# A helical minibinder against a Hymenobacter SUKH-3 domain protein

The starting design is a 90-residue minibinder that rests its first and fourth helices against a SUKH-3 domain containing protein from Hymenobacter.

Target sequence: MIAFAEDVEQALQEAGWYQGRSTDISQYQEVIEREGLPWNRAVHGFLSEFGGLLLHFVRHDGSLTSAHFHALRALGSDDAFWVPEKYAPRLPQHQLCVVGQAYNNQLLLFMDETGAMYGGFEDFLYLIAATGAEAIQAICLDLKFKEL

Starting design: MSYEEKLREARAYRKALALFVKAYLDGEIDDEAFERVVAGVENVEAAIRYIRELKQSEIPNYEEATAEFFRQYRRAKRTVRELEREYGGR

Here is the predicted structure of the unmutated complex.
Amino acid sequence: MIAFAEDVEQALQEAGWYQGRSTDISQYQEVIEREGLPWNRAVHGFLSEFGGLLLHFVRHDGSLTSAHFHALRALGSDDAFWVPEKYAPRLPQHQLCVVGQAYNNQLLLFMDETGAMYGGFEDFLYLIAATGAEAIQAICLDLKFKEL
Amino acid sequence: MSYEEKLREARAYRKALALFVKAYLDGEIDDEAFERVVAGVENVEAAIRYIRELKQSEIPNYEEATAEFFRQYRRAKRTVRELEREYGGR
């Protein structure tokens, strides 16, 4: 796992994260599989460590915003079914599962079977990072994502 | 108004609001840019009038106005989805 920048680690700890965190995610898996999304090992590992966290961070313009990894809230979003229907055909990996939301719940976060994290907003699609931890860091540091 | 016209207008309104959200996600929106985007979609009457009224009323808390804007965007998405199910499902 990468070492988080000091500000990112602080946001994680304030949200309840600690090194080695492992939460019960059986409810996430059960509901997500019932709804037909392809649960995968990368999602399992990511949500075990970061599931349910609500992170607060400051953007470059000084404004405060947030990201959360409550997968069931993400699954209930208006855009969740875009993942298998609209985003999957545009990506090399098709086993995609929602894991959270960011920026006032406007960006849907989802992860493929390799662990790469993406952001979806309508027909706009972003590669955030190659791993969940790197994605958390990119989001909290307000980095620009690669638009696909 | 026909259902095709209603759907077209609802999609146009949602798209106009989506462009504001896109700028927000990209970190490219400030008050001046926000007003230019609104002016550029002037044919989306309800959204433009609502946002203009908020600006003209000198809303003391821009965070509250921003949250209301995102509520309106969520409603616009829902309206399109409902129209598509009812009228555009052919």
């Amino acid at each position: 796992m990468i070492a988080f920048a000091e500000d990112v680690e602080q946001a994680l700890q304030e949200a309840g994260w600690y090194q080695g965190r492992s939460t019960d995610i059986s409810q996430y898996q059960e509901v997500i599989e019932r709804e037909g999304l392809p649960w995968n090992r990368a999602v399992h590992g990511f949500l075990s460590e970061f599931g349910g966290l609500l992170l607060h961070f400051v953007r470059h313009d000084g404004s405060l915003t947030s990201a959360h990894f409550h997968a069931l809230r993400a699954l209930g979003s208006d855009d969740a079914f875009w993942v298998p229907e609209k985003y999957a055909p545009r990506l090399p990996q098709h086993q995609l599962c929602v894991v959270g939301q960011a920026y006032n719940n406007q960006l849907l976060l989802f992860m493929d079977e390799t662990g790469a994290m993406y952001g979806g907003f309508e027909d706009f699609l972003y590669l955030i990072a190659a791993t969940g931890a790197e994605a958390i860091q990119a989001i909290c540091l307000d980095l620009k994502f690669k638009e696909l | 108004m026909s259902y095709e016209e209603k759907l077209r207008e609802a999609r146009a309104y949602r798209k106009a609001l989506a462009l504001f959200v896109k700028a927000y996600l990209d970190g490219e929106i400030d008050d001046e840019a926000f007003e230019r985007v609104v002016a550029g979609v002037e044919n989306v009457e309800a959204a433009i009038r609502y946002i203009r009224e908020l600006k003209q009323s000198e809303i003391p808390n821009y965070e509250e106005a921003t949250a209301e804007f995102f509520r309106q965007y969520r409603r616009a998405k829902r309206t399109v989805r409902e129209l598509e199910r009812e009228y555009g499902g052919r």

Helix 1 covers a largely aromatic patch of the target around Tyr103, Phe121 and Phe124, with salt bridges along its edges. Helix 4 adds the rings of Phe70 and Tyr73, and pairs Lys77 and Arg81 with target Asp79 and Asp78. All structures here are predicted, and every binding outcome is computed from them rather than measured. Each variant is made from the best design so far, called the reference, and compared with it.

## Helix 1 and the adjoining loop

The first variant has alanine in place of Leu25, which packs against target Tyr103, Leu107 and Phe121 and makes a backbone hydrogen bond to target Arg59. Should this mutation be made, recognition of the target is predicted to deteriorate sharply. No reliable pose emerges, probably because a methyl group cannot fill the hydrophobic space that leucine occupies.

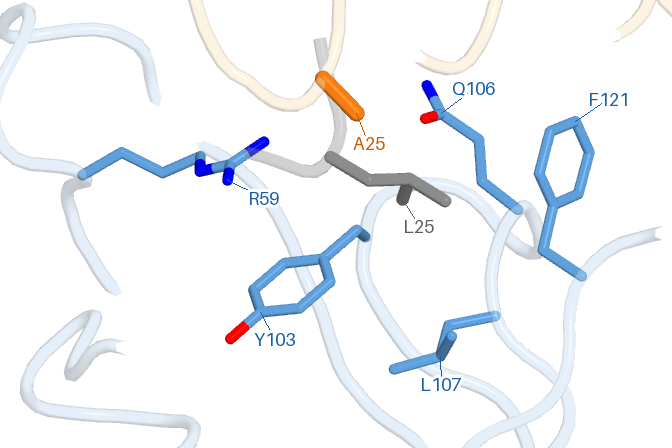
Alanine (orange) in place of Leu25 (gray), with target Arg59, Tyr103, Gln106, Leu107 and Phe121 in blue. In every panel, a dashed line is a polar contact in that particular model; the description keeps to bonds found in a majority of the models.

Next comes glycine in place of Arg14, which lies against target Glu122 and forms a salt bridge with it. In this mutant, predicted binding is greatly diminished. The binder cannot be placed with confidence. Glycine removes the charge pair and may also loosen the helix.

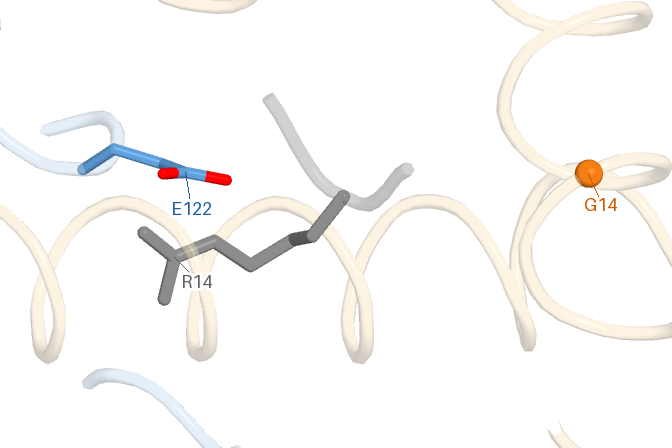
Glycine in place of Arg14, overlaid on the reference pose beside target Glu122.

Tyrosine in place of Arg14 exchanges the same partner of target Glu122 for an aromatic ring. Versus the reference, it is expected to bind far worse. Again the pose is uncertain. Since neither a tiny nor a bulky neutral residue serves, the positive charge is probably what matters.

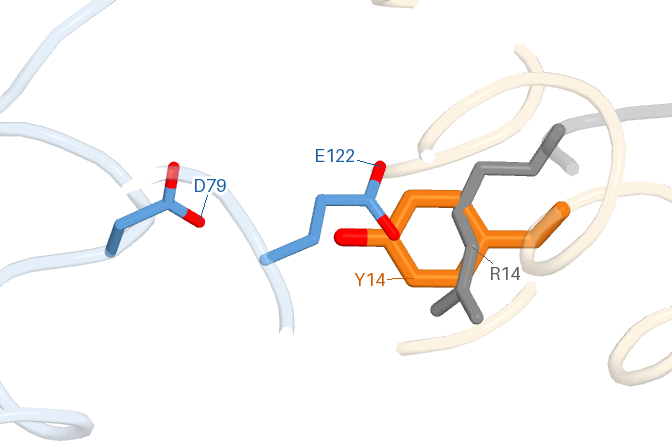
Tyrosine in place of Arg14, overlaid on the reference pose with target Asp79 and Glu122.

In the loop after helix 1, tyrosine goes in place of Glu28, the salt-bridge partner of target Lys144. With this mutation, modelled recognition deteriorates. The tyrosine finds no steady contact, binder Lys15 loses its salt bridge to target Asp123, and binder Arg90 comes near the like charge of target Lys86. Losing the pairing with Lys144 is the most direct explanation, though the other shifts may contribute.

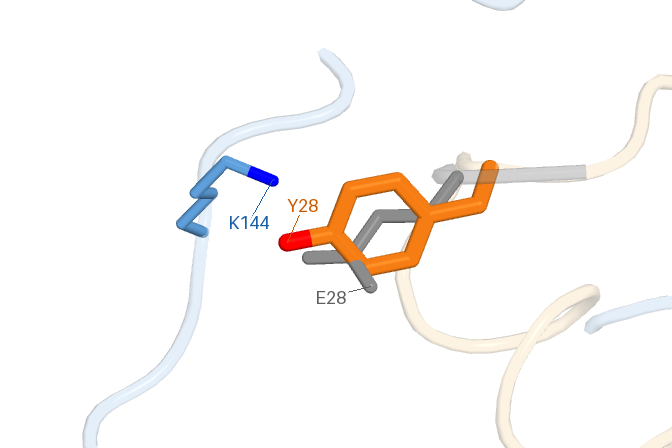
Tyrosine in place of Glu28, with target Lys144.

Isoleucine in place of Val21 enlarges a side chain that rests on target Gln106 and Phe121. Predicted binding is enhanced, and this mutant becomes the reference. Ile21 keeps the same partners and plausibly fills the space between them better. Binder Lys22 now packs against target Tyr126, binder Tyr24 against target Arg59, and binder Lys77 pairs with target Asp78. The bridge from binder Lys15 to target Asp123 disappears, suggesting that it is dispensable.

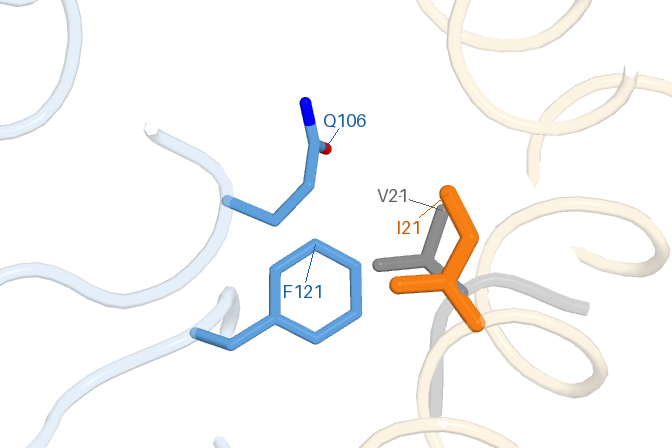
Isoleucine in place of Val21, with target Gln106 and Phe121.

The next variant has arginine in place of Lys22, which lies across target Phe124 and Tyr126 and pairs with target Glu147. Against the reference, it is predicted to bind far worse. Arginine keeps the salt bridge and the Phe124 contact, but hydrogen-bonds to Tyr126 instead of packing against it. Its broad guanidinium group may fit less well, although the contacts hardly explain so large a drop.

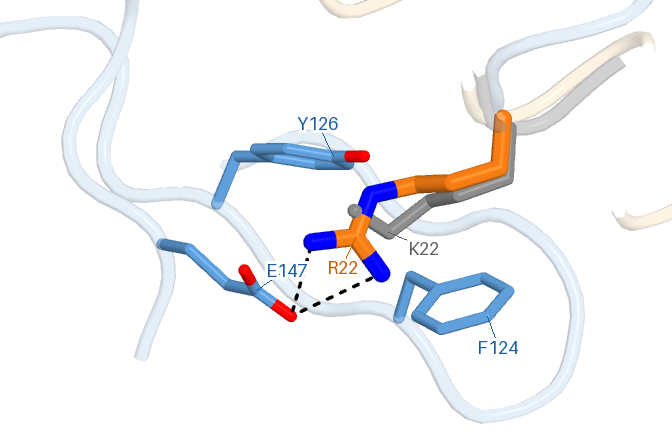
Arginine in place of Lys22, with target Phe124, Tyr126 and Glu147.

Tryptophan in place of Ile21 brings a much larger side chain to the contact with target Gln106 and Phe121. Should it be introduced, recognition is expected to continue essentially unaltered, so Ile21 stays. The indole also reaches target Tyr103 and hydrogen-bonds to the Gln106 backbone. Nearby contacts rearrange, with some gained but binder Ala18, Lys22 and Tyr24 each losing some packing, and the changes may cancel.

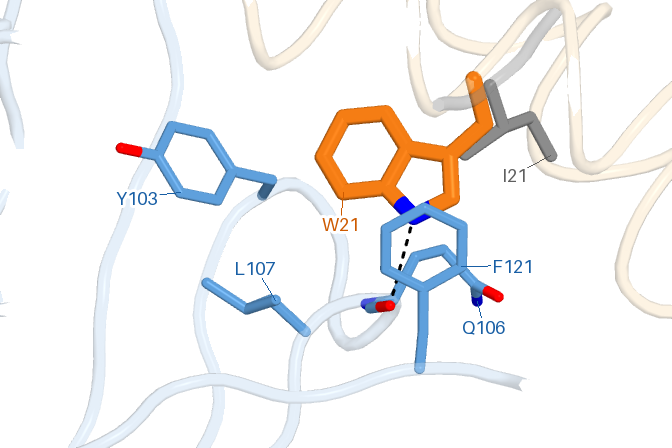
Tryptophan in place of Ile21, with target Tyr103, Gln106, Leu107 and Phe121.

Methionine in place of Leu25 alters the residue seated on target Tyr103, Leu107 and Phe121. Computed binding is preserved in this mutant, and the reference keeps leucine. Methionine retains that packing and the backbone bond to target Arg59, so another hydrophobic chain of similar size appears sufficient.

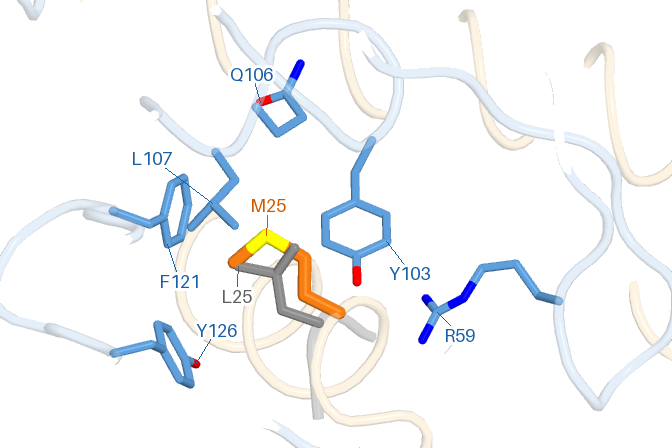
Methionine in place of Leu25, with target residues including Arg59, Tyr103, Leu107 and Phe121.

## Aromatic contacts on both sides of the interface

On helix 4, tryptophan goes in place of Tyr73, which touches target Phe121 and hydrogen-bonds to target Glu122. Versus the reference, this variant is modelled to bind worse. The indole packs against both residues, but its hydrogen bond goes to target Gln106. The tyrosine hydroxyl's bond to Glu122 may be the more valuable one.

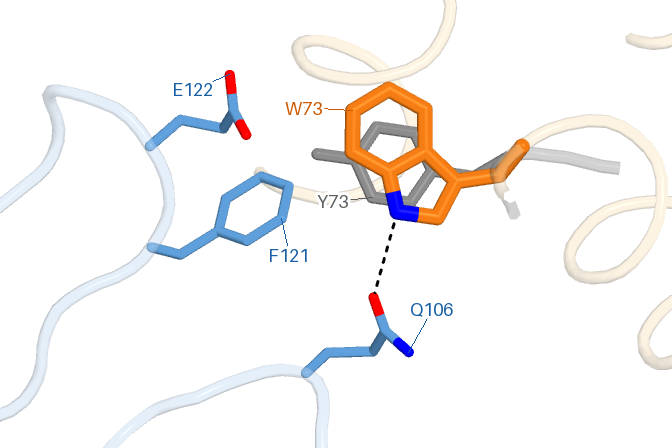
Tryptophan in place of Tyr73, with target Gln106, Phe121 and Glu122.

Phenylalanine in place of Tyr62 takes the hydroxyl off a ring that only grazes target Asp61 and Ser63. If this mutation is made, predicted recognition stays about the same, and it is not carried forward. The new ring just brushes Asp61, so there seems to be little here to gain or lose.

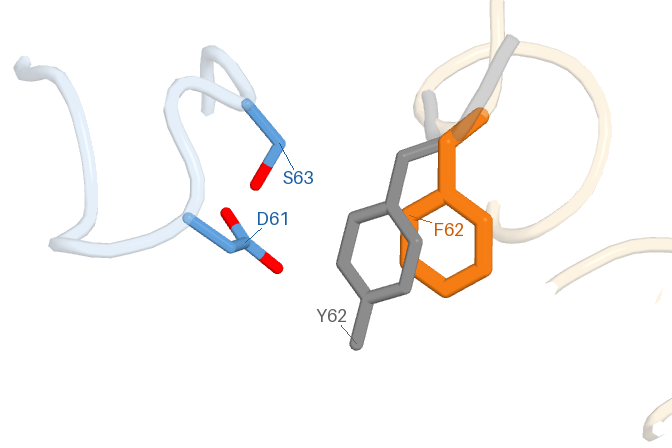
Phenylalanine in place of Tyr62, with target Asp61 and Ser63.

Back on helix 1, isoleucine goes in place of Lys22, the residue spanning target Phe124, Tyr126 and Glu147. The mutant's predicted binding is severely diminished, and no dependable pose is found. A short, branched hydrocarbon cannot pair with Glu147, which suggests that hydrophobicity alone is not enough here.

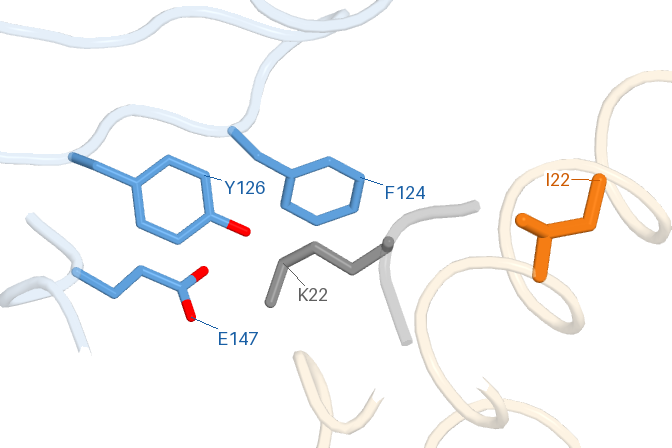
Isoleucine in place of Lys22, overlaid on the reference pose with target Phe124, Tyr126 and Glu147.

Aspartate in place of Tyr73 changes the helix 4 contact with target Phe121 and Glu122. Compared with the reference, it is expected to bind far worse. The binder's placement becomes uncertain. Aspartate probably costs twice, removing the ring from Phe121 and setting a negative charge near Glu122.

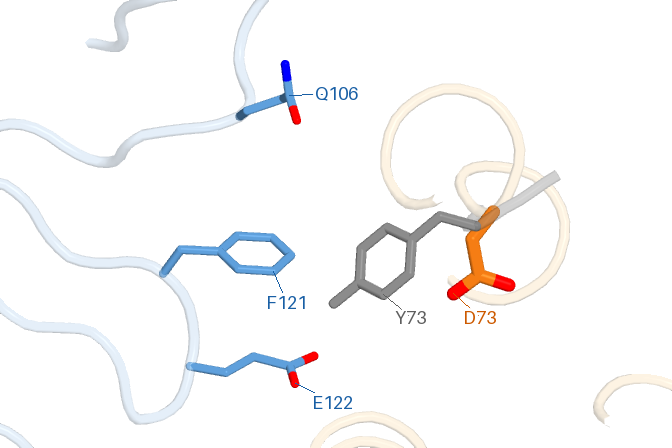
Aspartate in place of Tyr73, with target Gln106, Phe121 and Glu122.

## The rim near the start of helix 4

Serine in place of Ile59 changes a binder loop residue that has no lasting contact with the target. Should this mutation be made, recognition is predicted to improve, and the variant becomes the reference, with Ile21 retained. Ser59 has no steady target contact either, while binder Lys77 gains a salt bridge to target Asp79. A small polar residue might let the loop position helix 4 better, but local contacts do not explain the gain.

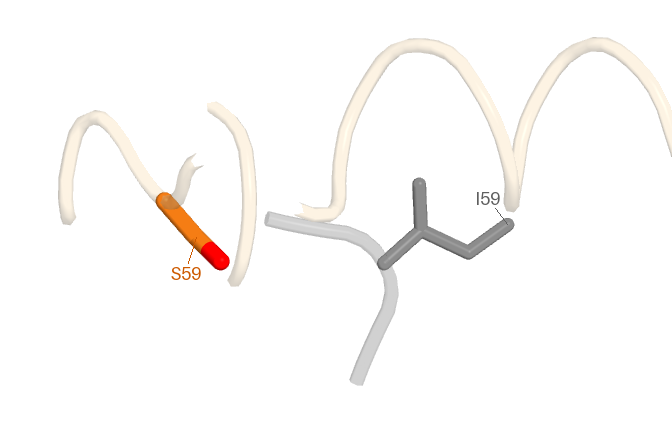
Serine in place of Ile59, with the previous binder overlaid on the new pose and no target residue near enough to draw.

Next is aspartate in place of binder Glu63, which packs against target Ser63 and hydrogen-bonds to the backbone of target Leu64. Modelled binding is preserved, and the reference is unchanged. The shorter acid still touches Ser63 but loses the hydrogen bond, which apparently contributes little.

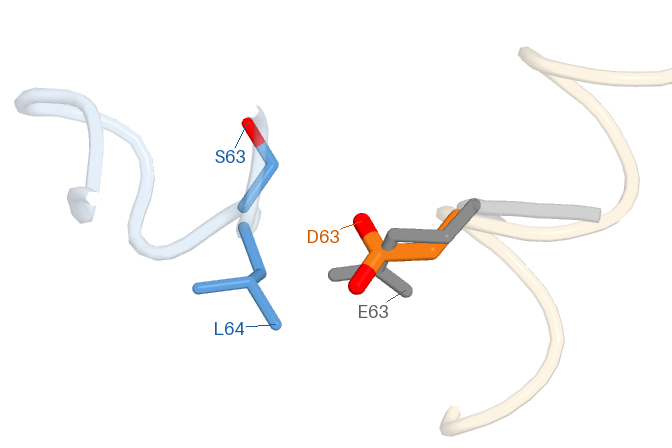
Aspartate in place of binder Glu63, with target Ser63 and Leu64.

## Helix 1 over the target's strands

Glycine in place of Lys22 removes the side chain that meets target Phe124, Tyr126 and Glu147. Versus the reference, it is computed to bind far worse. No trustworthy pose results, likely because packing and salt bridge vanish together, perhaps along with some helix stability.

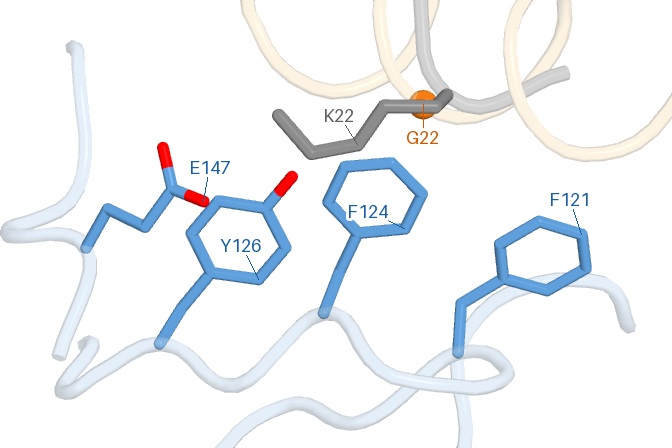
Glycine in place of Lys22, with target Phe121, Phe124, Tyr126 and Glu147.

Lysine in place of Leu25 puts a long, charged chain at the contact with target Tyr103, Leu107 and Phe121. With this mutation, predicted recognition deteriorates greatly. Lysine keeps Tyr103 and Leu107 and reaches target Tyr126 and Phe145, but leaves Phe121, while binder Tyr24 comes off Tyr103. The cost of holding an unpaired charge among hydrophobic residues probably outweighs the new packing.

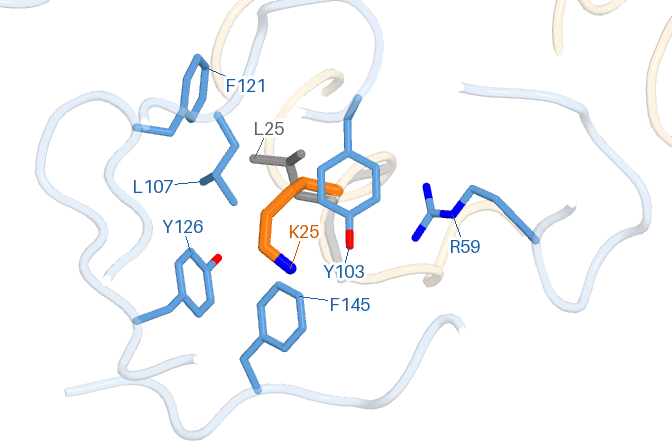
Lysine in place of Leu25, with target Arg59, Tyr103, Leu107, Phe121, Tyr126 and Phe145.

Arginine in place of Lys22 recurs, now in the reference carrying Ser59, where lysine still contacts target Phe124, Tyr126 and Glu147. The mutant's expected binding is diminished. Arginine holds Phe124 and the Glu147 salt bridge but loses Tyr126. Both arginine variants lack packing on that ring, which suggests that lysine's shape matters as well as its charge.

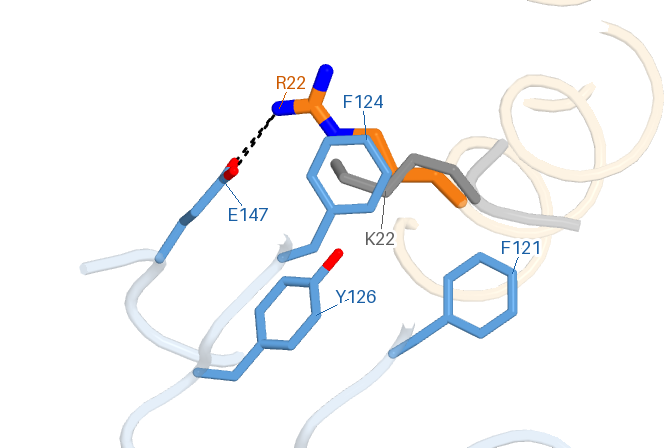
Arginine in place of Lys22, with target Phe121, Phe124, Tyr126 and Glu147.

## Helix 3

Lysine in place of Glu45 reverses a charge at a position with no steady target contact. Versus the reference, this variant is predicted to bind better, and it is carried forward. Lys45 makes no steady contact either, and binder Tyr24 loses its packing on target Tyr103, so the contacts do not account for the gain. Longer-range attraction to the acidic target is one possibility.

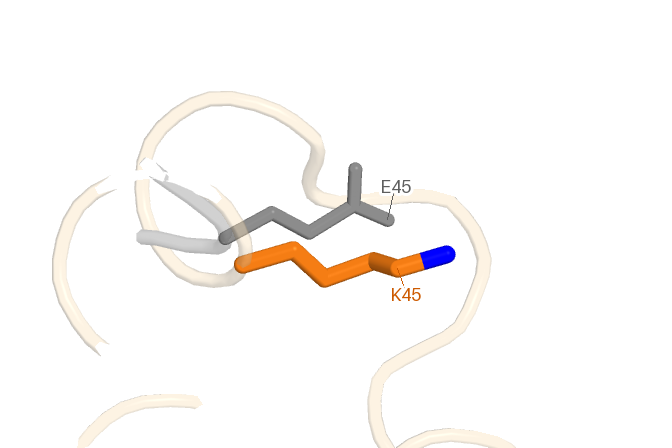
Lysine in place of Glu45, with no target residue near enough to draw.

## The whole interface

The best design combines isoleucine in place of Val21, serine in place of Ile59 and lysine in place of Glu45. It has a confidently modelled interface and is predicted to bind far better than the starting design.

Final design: MSYEEKLREARAYRKALALFIKAYLDGEIDDEAFERVVAGVENVKAAIRYIRELKQSESPNYEEATAEFFRQYRRAKRTVRELEREYGGR

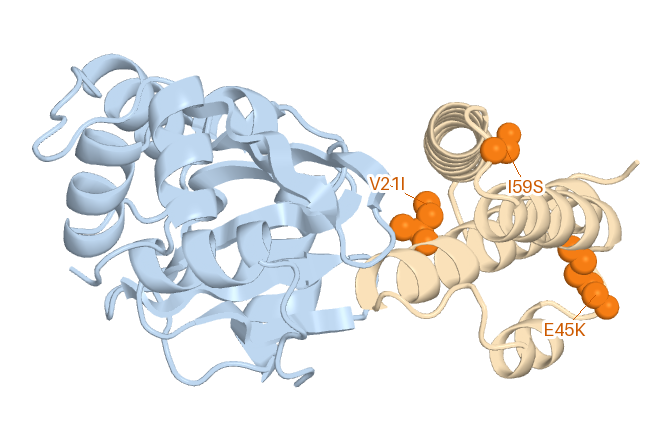
The final complex, with the target pale blue, the binder pale orange and the side chains that differ from the start as orange spheres.

The predictions favor a hydrophobic center on helix 1. Binder position 25 suits leucine or methionine against target Tyr103, Leu107 and Phe121. Position 21, over target Gln106 and Phe121, does better with isoleucine than valine and accepts tryptophan without further gain. On helix 4, tyrosine is preferred at position 73, where it packs against target Phe121 and hydrogen-bonds to target Glu122.

Around this center they favor complementary charges: binder Arg14 with target Glu122, binder Glu28 with target Lys144, and binder Lys22 lying across target Phe124 and Tyr126 to reach Glu147. Binder Lys77 and Arg81 also pair with target acids, though their importance is untested. Binder positions 62 and 63 tolerate conservative changes, and Ser59 and Lys45 seem to help indirectly.

On these predictions, a binder should avoid a tiny or positively charged residue at position 25, loss of the charge at 14 or 28, aspartate or tryptophan at 73, and replacement of Lys22, even by arginine.